# Reading a minibinder's interface with a phosphatase

The starting design is a helical minibinder of 64 residues that rests its second and third helices against a phosphotyrosine protein phosphatase I domain-containing protein from Paenibacillaceae.

Target sequence: MKRILFVCTGNTCRSPMAEALFRNIAAEAGLELEIRSAGVAAIPGGAMSDYARQVLADRGVAIDEFRSSAVTVEIVDWADLILTMTVSHKQTLVRLFPKAADKAFTLKEFAAEPSEGGVADRDVADPFGGTLDDYRACADELEGLLRKLADRLRREIR

Starting design: SVDFSKMTADEIIEYMRRRAEERKGEYSEDDFRNPFLAIAVLWQNGEMSLETARRAVDEIRELV

Co-folded model of the target and the binder:
Amino acid sequence: MKRILFVCTGNTCRSPMAEALFRNIAAEAGLELEIRSAGVAAIPGGAMSDYARQVLADRGVAIDEFRSSAVTVEIVDWADLILTMTVSHKQTLVRLFPKAADKAFTLKEFAAEPSEGGVADRDVADPFGGTLDDYRACADELEGLLRKLADRLRREIR
Amino acid sequence: SVDFSKMTADEIIEYMRRRAEERKGEYSEDDFRNPFLAIAVLWQNGEMSLETARRAVDEIRELV
């Protein structure tokens, strides 16, 4: 499992932050992964949200020349694992691209330990239209989930 | 009940501008999801150019 795709709506807030944060976390964990992000309702070439860029910069995460990407057949075929920010994103993705069904999960669902049972809240909250603090809280939540993801992937590679 | 798939980019932008005025900034992602998805589908189907789709999404995002 080498190619990870993070998915949200517009690929300007949550999935770009997840991509950037996970690149650092995966490197720290010694994982050699290809990591991308896209949006189910994205148009190519858009900028990352200023608050998302600010939050990443404050954490020492470098982001150069980000441009949004749309989910396409090609990127679905490229991915080994697709991780959506919400259940709604997963449902939309699978409806538009049925081939994604076998490899698409919400990030919270996939990051959860099998022994934890069902997770009542499977969504990463949307900071869009919120404050810088809303983006910080989103990044904190993503980072926690992404560390659990790295731990899981390390076990599965072994 | 709004079928964005039958609207032009300018019609979608105008609809969302009116919604923004009626809601006085009380937007959620759900308010944006359906028009954004429709624009993305129209672009992917070749019914809307990339330039037009990019402009429509950008203008709608500026309503927030």
């Amino acid at each position: 499992m080498k190619r990870i795709l993070f998915v949200c709506t517009g690929n300007t807030c949550r999935s770009p932050m997840a991509e950037a944060l996970f690149r650092n976390i995966a490197a720290e964990a010694g994982l050699e992964l290809e990591i991308r992000s896209a949006g189910v309702a994205a148009i190519p070439g858009g900028a990352m949200s200023d608050y998302a860029r600010q939050v990443l910069a404050d954490r020492g995460v470098a982001i150069d020349e980000f441009r949004s990407s749309a989910v396409t057949v090609e990127i679905v075929d490229w991915a080994d694992l697709i991780l959506t920010m919400t259940v709604s994103h997963k449902q939309t993705l699978v409806r538009l691209f049925p081939k994604a069904a076998d490899k698409a999960f919400t990030l919270k669902e996939f990051a959860a330990e099998p022994s934890e049972g069902g997770v009542a809240d499977r969504d990463v909250a949307d900071p869009f239209g919120g404050t810088l603090d809303d983006y910080r809280a989103c990044a904190d939540e993503l980072e926690g989930l992404l560390r659990k993801l790295a731990d899981r992937l390390r076990r599965e590679i072994r | 009940s709004v079928d964005f798939s039958k609207m032009t980019a300018d019609e979608i932008i105008e609809y969302m501008r009116r919604r923004a005025e009626e809601r006085k900034g009380e937007y959620s992602e759900d308010d944006f999801r359906n028009p954004f998805l429709a624009i993305a589908v129209l672009w992917q189907n070749g019914e809307m150019s990339l330039e037009t789709a990019r402009r429509a999404v950008d203008e709608i995002r500026e309503l927030v």

The binder's Ile39, Trp43, Ala53, Arg54 and Val57 gather around target Ile43, a hydrophobic loop residue. Elsewhere, binder Glu29 pairs with target Arg14, while binder Phe32 and Val64 lean on target Phe128.

Every structure and effect described here comes from computational prediction, not measurement. Each design edits the running best, initially the starting binder, and only improvements are carried forward.

## Helix 3 and the target's Ile43 loop

Design 1 combines Leu50→Ser and Arg54→Gly. The leucine grazes target Ile43 and Pro44, while the arginine hydrogen-bonds to their backbone and lies against the isoleucine. Versus the running best, the pair is predicted to bind worse. No reliable pose emerges, but both replacements probably lack the reach for this loop.

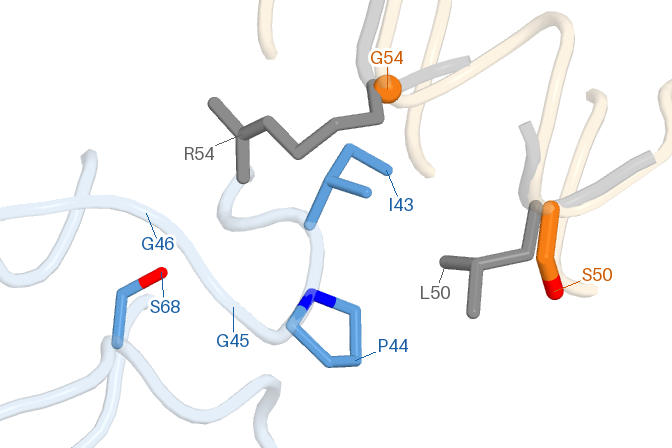
Arg54→Gly and Leu50→Ser are laid onto the earlier pose near target Ile43 and Pro44, with old side chains gray, new ones orange and target residues blue. Each close-up shows one of several predicted models, with close polar atoms joined by dashes; some don't hold up in repeat predictions, and the text doesn't count them.

Design 2 makes Ala53→Met and Arg54→Tyr, replacing residues that both touch target Ile43. The combination appears detrimental to predicted binding. The binder's placement becomes uncertain; crowding by methionine and loss of arginine's backbone bonds are both plausible causes.

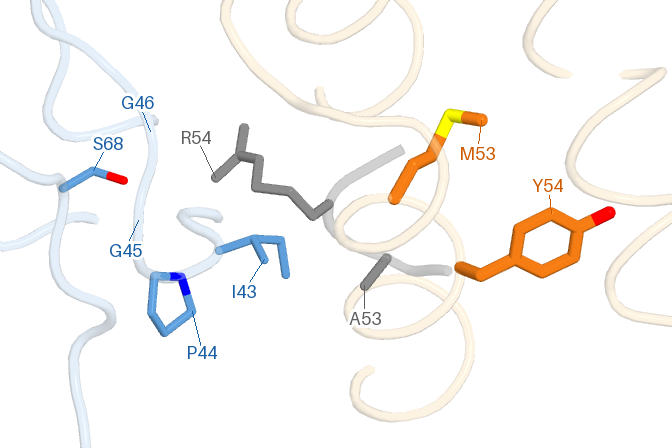
Ala53→Met and Arg54→Tyr are overlaid on the earlier pose beside target Ile43 and Pro44.

## Along helix 2 and the binder's C-terminus

Design 3 makes Leu37→Tyr alone, where the leucine contacts target Ala41 and Thr92. In the prediction, the edit seems to hurt binding. There is no dependable pose to inspect, though a rigid ring with a polar tip may fit this space less well than leucine.

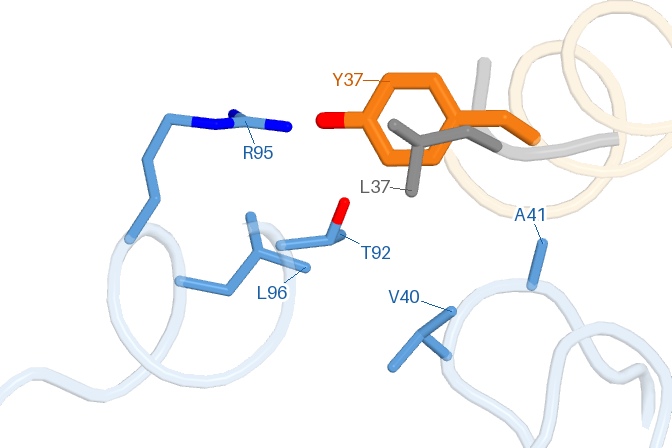
Leu37→Tyr is shown with target Ala41, Thr92 and Leu96.

Design 4 pairs Ala40→Leu with Arg61→Trp. The alanine sits against target Ala41 and the arginine against target Thr12. Relative to the running best, these edits weaken the modelled association. The new contacts cannot be read, and either bulky replacement could be getting in the way.

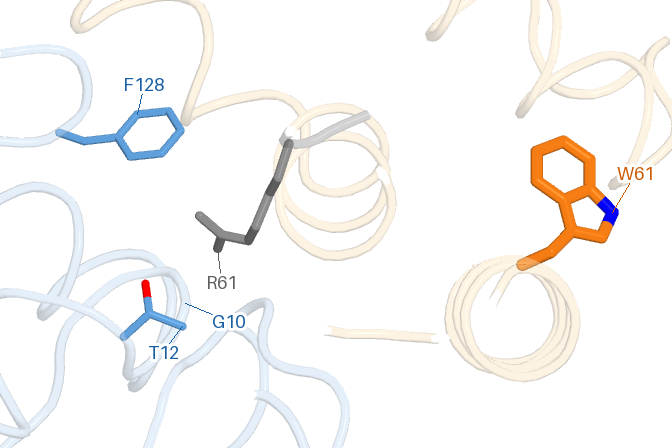
Arg61→Trp is placed on the earlier pose near target Thr12 and Phe128.

Design 5 makes Ile39→Tyr and Val64→Met. The isoleucine touches target Ile43, and the terminal valine touches target Phe128 and Gly129. Expected affinity comes out behind the running best. The pose is unresolved, so a preference for compact, branched side chains at either spot is only a guess.

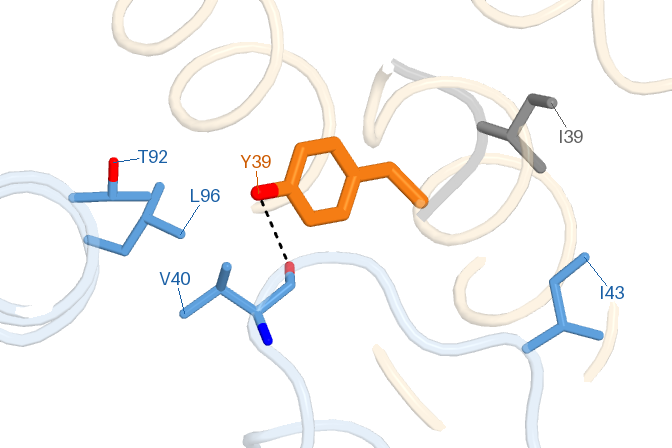
Ile39→Tyr appears with target Val40 and Ile43.

Design 6 joins Glu29→Tyr to Ala40→Leu, again replacing the alanine beside target Ala41. The glutamate hydrogen-bonds to target Thr9 and forms a salt bridge with target Arg14, but also presses against the like-charged target Asp126. Versus the running best, this design is computed to bind worse. It finds no convincing placement. Losing the polar bonds may outweigh any relief of repulsion, although the leucine could also be responsible.

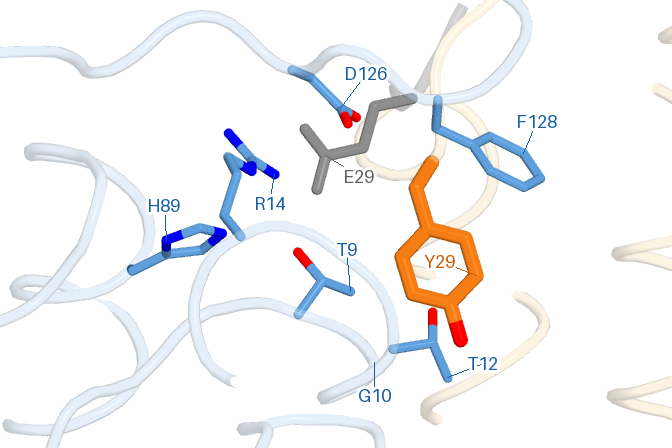
Glu29→Tyr is shown among target Thr9, Arg14 and Asp126.

Design 7 makes Phe32→Val and Arg61→Met, whose original side chains meet target Phe128 and Thr12, respectively. The pair appears harmful to modelled binding. No trustworthy pose results; the cost may lie in giving up an aromatic contact or arginine's polar tip.

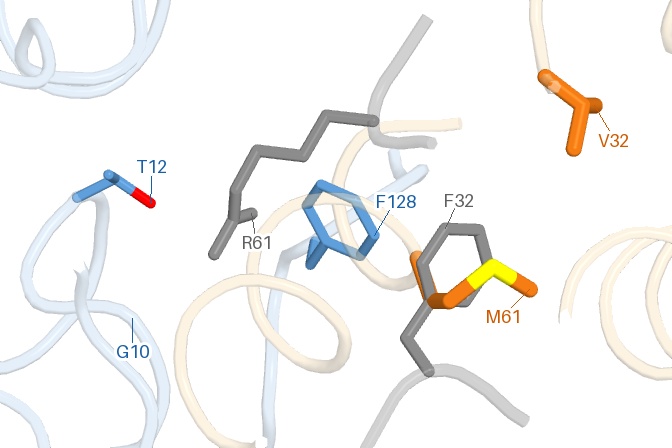
Phe32→Val and Arg61→Met are superimposed on the earlier pose by target Thr12 and Phe128.

## Around the target's Thr9, Val40 and Ala41

Design 8 combines Tyr27→Val and Arg33→Met. The tyrosine, in a loop, has no lasting target contact, and the arginine, on helix 2, only brushes target Ser88. These edits seem to help predicted binding, and both enter the running best.

Binder Met33 settles against target Thr9 and Val40, while binder Val27 skims target Phe128. Nearby, binder Ser28 replaces Glu29 against target Asp126, binder Glu29 hydrogen-bonds to the backbone of target Gly10, and binder Asp30 to target Thr9. Binder Trp43 leaves target Ala70. Flexible, uncharged methionine plausibly suits the methyl groups of threonine and valine, but neither edit is tested alone.

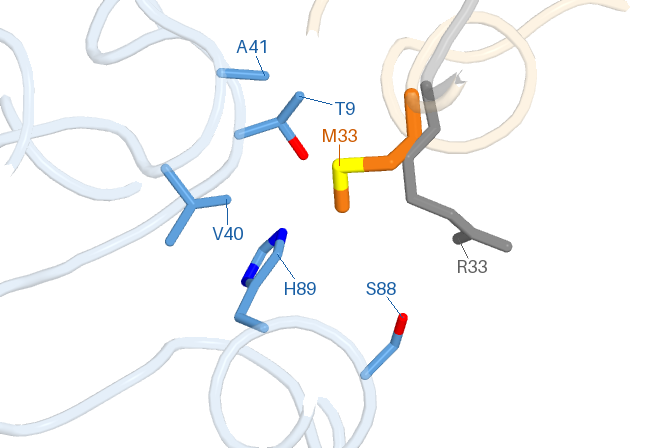
Arg33→Met is shown with target Thr9, Val40 and Ser88.

Design 9 tries Leu37→Tyr on this new background, where the leucine rests on target Ala41. Relative to the running best, it weakens the predicted association. The pose is again uncertain, and the repeated result suggests that tyrosine fits the position poorly.

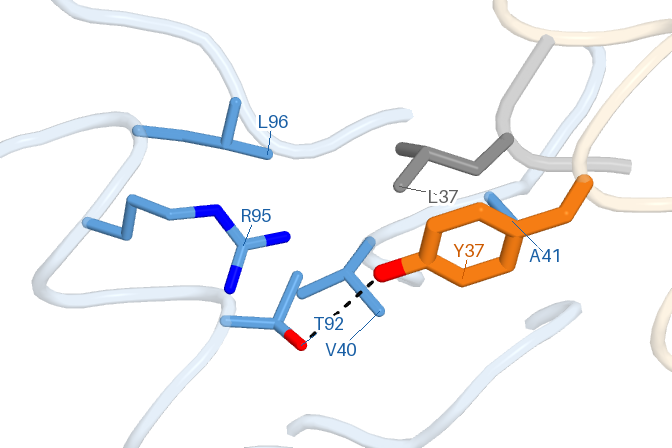
Leu37→Tyr is drawn beside target Val40, Ala41 and Thr92.

Design 10 makes Val27→Met and Phe36→Glu. The valine lightly touches target Phe128, as the phenylalanine does target Thr9 and Ala41. Computed affinity comes out behind the running best. The methionine holds no steady contact and the glutamate remains marginal. Binder Ser28 loses target Asp126, and binder Glu29 loses target Gly10 and Phe128. An unpartnered charge or an altered loop may unsettle the start of helix 2.

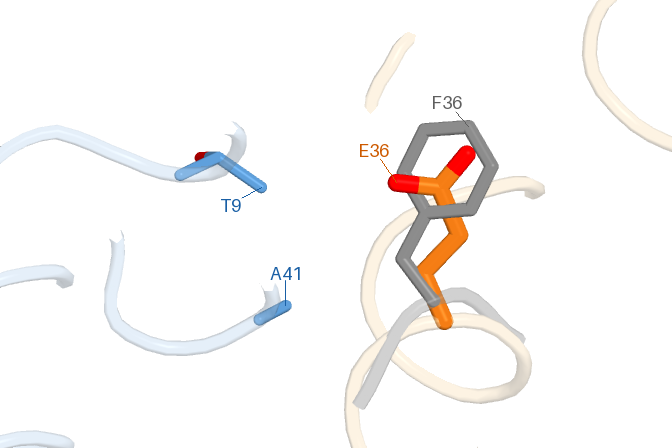
Phe36→Glu is shown near target Thr9 and Ala41.

Design 11 pairs Met33→Val with Arg54→His. The methionine covers target Thr9 and Val40, and the arginine bonds to the backbone of target Ile43 and Pro44. Versus the running best, the pair is predicted to bind far worse. No clear pose remains, perhaps because shorter side chains loosen separate parts of the interface at once.

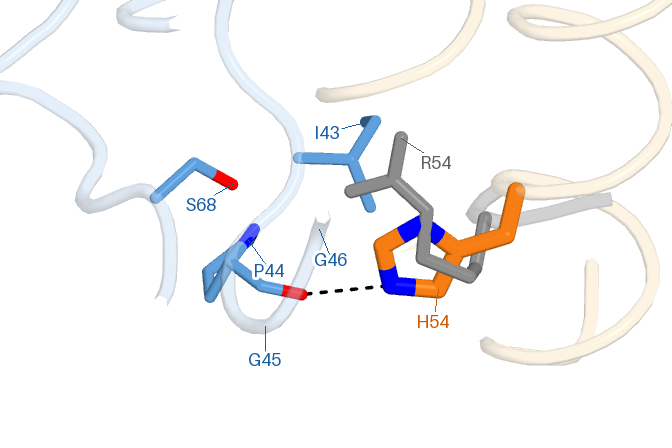
Arg54→His appears beside target Ile43, Pro44 and Gly45.

Design 12 makes Phe36→Met and Gln44→Arg on helix 2. The phenylalanine grazes target Thr9 and Ala41, and the glutamine just reaches target Val71. Together the edits appear beneficial to computed binding, and both are kept.

Binder Arg44 hydrogen-bonds to the backbone of target Val71, while binder Met36 only brushes target Ala41. Binder Glu29 loses its bond to target Gly10, and binder Arg61 its packing against target Thr12. Arginine's longer reach is a possible explanation, though the methionine may contribute too.

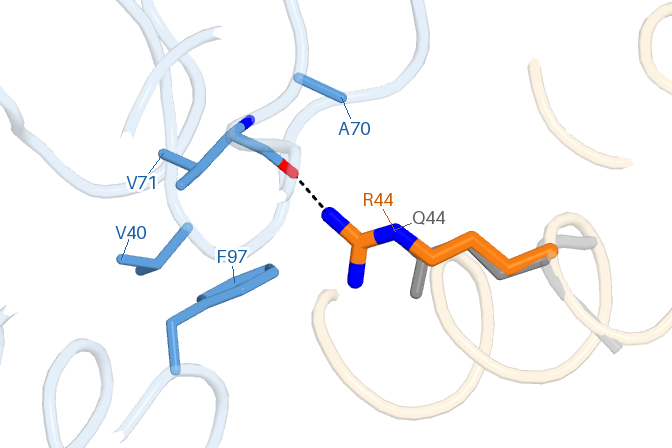
Gln44→Arg is shown with target Ala70 and Val71.

Design 13 combines Ala40→Phe and Trp43→Phe. The alanine meets target Ala41, and the tryptophan spans target Ile43 and Pro44. The pair seems to hurt predicted binding greatly. The binder cannot be placed with confidence; one ring may crowd the target loop while the other covers less of it.

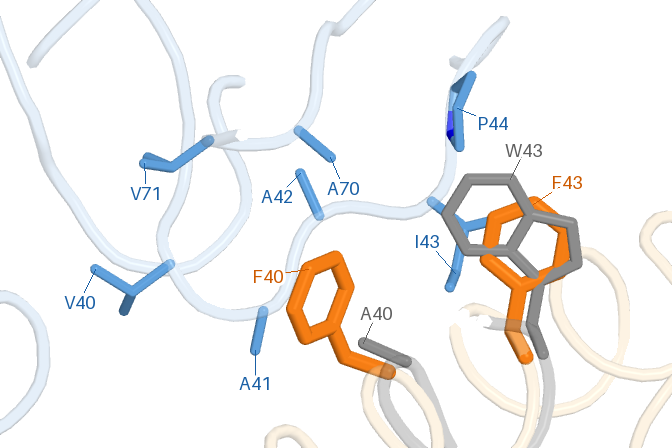
Ala40→Phe and Trp43→Phe are drawn along target Ala41, Ile43 and Pro44.

## Helix 1, behind the interface

Design 14 makes Met16→Ala, at a residue with no persistent target contact. Relative to the running best, it strengthens the modelled association and is retained.

The alanine has no steady contact either. Binder Met33 registers renewed packing on target Val40, while binder Ala40 and Trp43 ease off target Ala41 and Ile43, and binder Arg44 loses its backbone bond. These contacts do not explain the gain, which might reflect a change in how the binder's helices fit together.

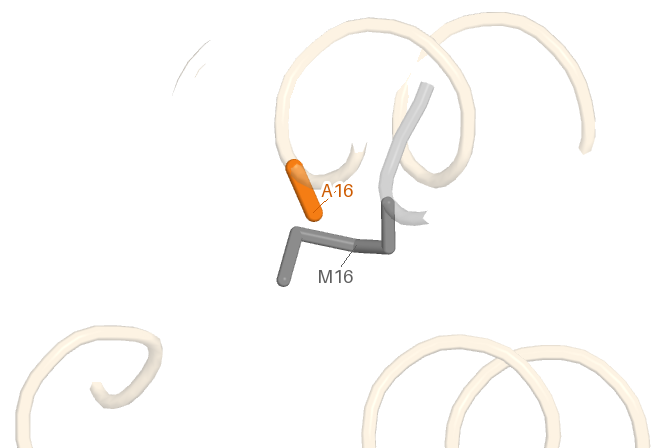
Met16→Ala is shown with no target residue close enough to draw.

## The contact face of helices 2 and 3

Design 15 makes Ala40→Val and Leu50→Arg. The alanine now only skims target Ala41, Ala42 and Ile43, and the leucine hardly reaches that isoleucine. Predicted affinity comes out ahead of the running best, so both edits carry forward.

Binder Val40 nestles against target Ala41 and Ala42. Binder Arg50 lies along target Ile43 and hydrogen-bonds to the backbone of target Pro44, although binder Met36 and Leu37 give up packing on target Thr9 and Ala41, respectively. Valine may fill a space too tight for leucine or phenylalanine, while arginine offers a nonpolar stem and a hydrogen-bonding tip. Either could drive the gain.

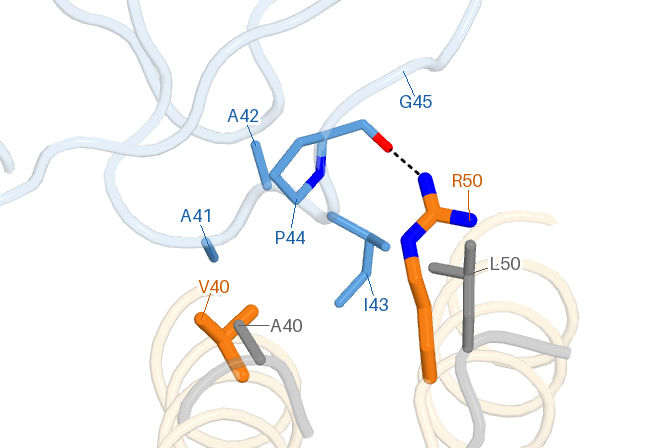
Ala40→Val and Leu50→Arg are shown with target Ala41, Ala42, Ile43 and Pro44.

Design 16 restores starting residues through Met33→Arg and Arg50→Leu. The methionine contacts target Thr9, Val40 and Ser88, and the outgoing arginine holds target Ile43 and Pro44. Versus the running best, this design is expected to bind far worse.

Binder Arg33 still touches target Thr9 and Val40 and hydrogen-bonds to target Thr92, and binder Val40 gains target Ile43. Binder Leu50, however, merely grazes that isoleucine. The lost backbone bond, the cost of burying a charge at binder position 33, or both may outweigh the additions.

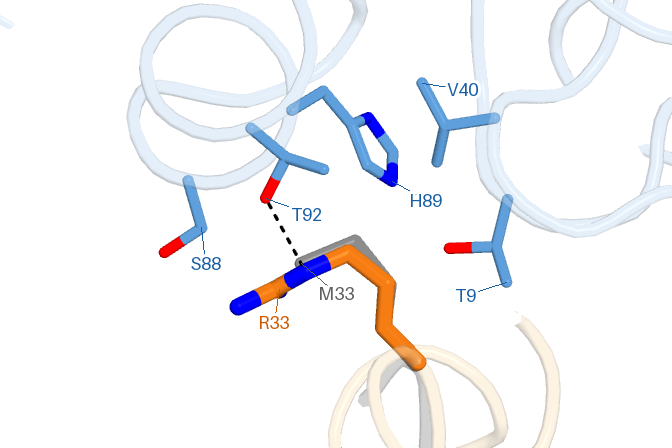
Met33→Arg appears among target Thr9, Val40 and Thr92.

Design 17 makes Arg54→Trp and Val64→Thr. The arginine lies on target Ile43 and bonds to the backbone of target Pro44; the valine touches target Phe128. The pair appears detrimental to predicted binding.

The tryptophan spreads over target Ile43, Gly45 and Gly46 without the backbone bond, and the threonine keeps valine's contact. Binder Ser28 gains a hydrogen bond to target Asp126, while binder Arg61 loses one to target Thr12. Broader packing may be a poor substitute for the lost bonds.

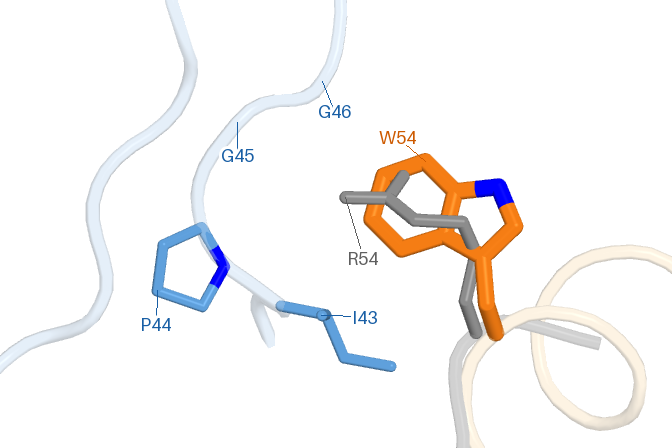
Arg54→Trp is drawn with target Ile43, Pro44, Gly45 and Gly46.

Design 18 pairs Met33→His with Arg50→Ile, replacing the methionine on target Thr9, Val40 and Ser88 and the arginine on target Ile43 and Pro44. These edits seem to hurt computed binding severely.

The histidine instead touches and hydrogen-bonds to target Thr92, and the isoleucine retains only target Ile43. Binder Leu37 and Ala53 gain packing, but hydrogen bonds disappear from binder Asp30 to target His89 and from binder Arg61 to target Thr12. Leaving the methionine's patch and releasing the loop backbone are both likely costs.

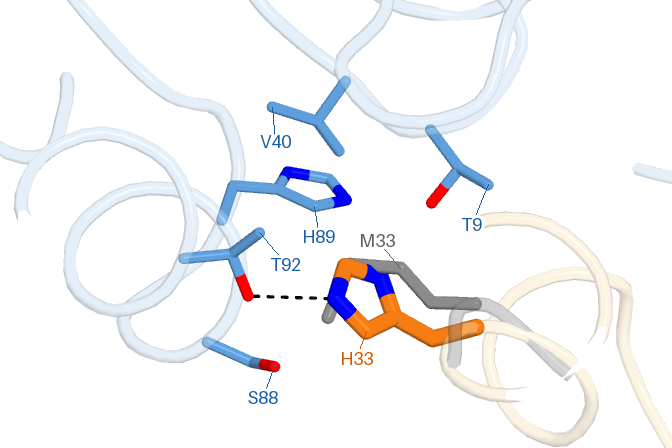
Met33→His is shown near target Thr9, His89 and Thr92.

## The interface as a whole

The overall best is design 15: SVDFSKMTADEIIEYARRRAEERKGEVSEDDFMNPMLAIVVLWRNGEMSRETARRAVDEIRELV

It carries Met16→Ala, Tyr27→Val, Arg33→Met, Phe36→Met, Ala40→Val, Gln44→Arg and Leu50→Arg. It is predicted to bind far better than the start, with a confidently modelled interface.

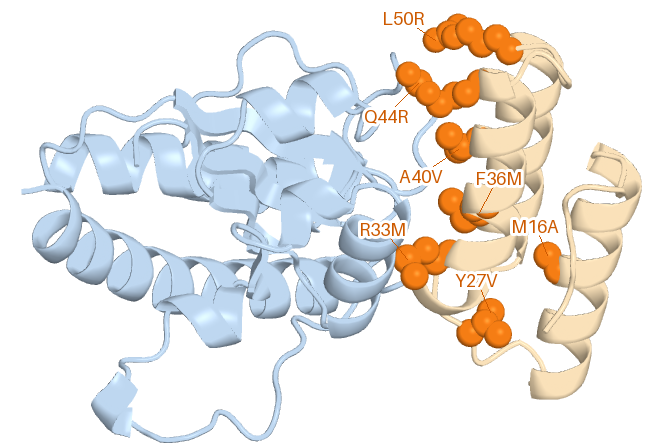
The whole final complex shows the target in pale blue and the binder in pale orange, with side chains that differ from the start as orange spheres.

At the target's Ile43 loop, the predictions favor arginines at binder positions 50 and 54, which combine packing with hydrogen bonds to the backbone of target Pro44. Hydrophobic binder Trp43 and Val57 support them. Along helix 2, the favored side chains are nonpolar: methionine at 33 against target Thr9 and Val40, methionine at 36 and compact valine at 40 against target Ala41, and leucine at 37 against target Leu96. Small alanine is preferred at binder position 16, away from the interface.

The favored design also has a polar anchor. Binder Asp30, never itself edited, forms a salt bridge with target Arg14 and hydrogen-bonds to target Thr9 and His89. Binder Arg61 hydrogen-bonds to target Thr12 and joins binder Glu29 and Val64 around target Phe128.

The clearest thing to avoid in the binder is tyrosine at 37. Less certainly, because the edits come in pairs, the predictions disfavor leucine or phenylalanine at 40, glutamate at 36, and replacing Met33 or the arginines at 50, 54 and 61. They favor a closely fitted nonpolar face, bordered by side chains able to hydrogen-bond to the target's loops.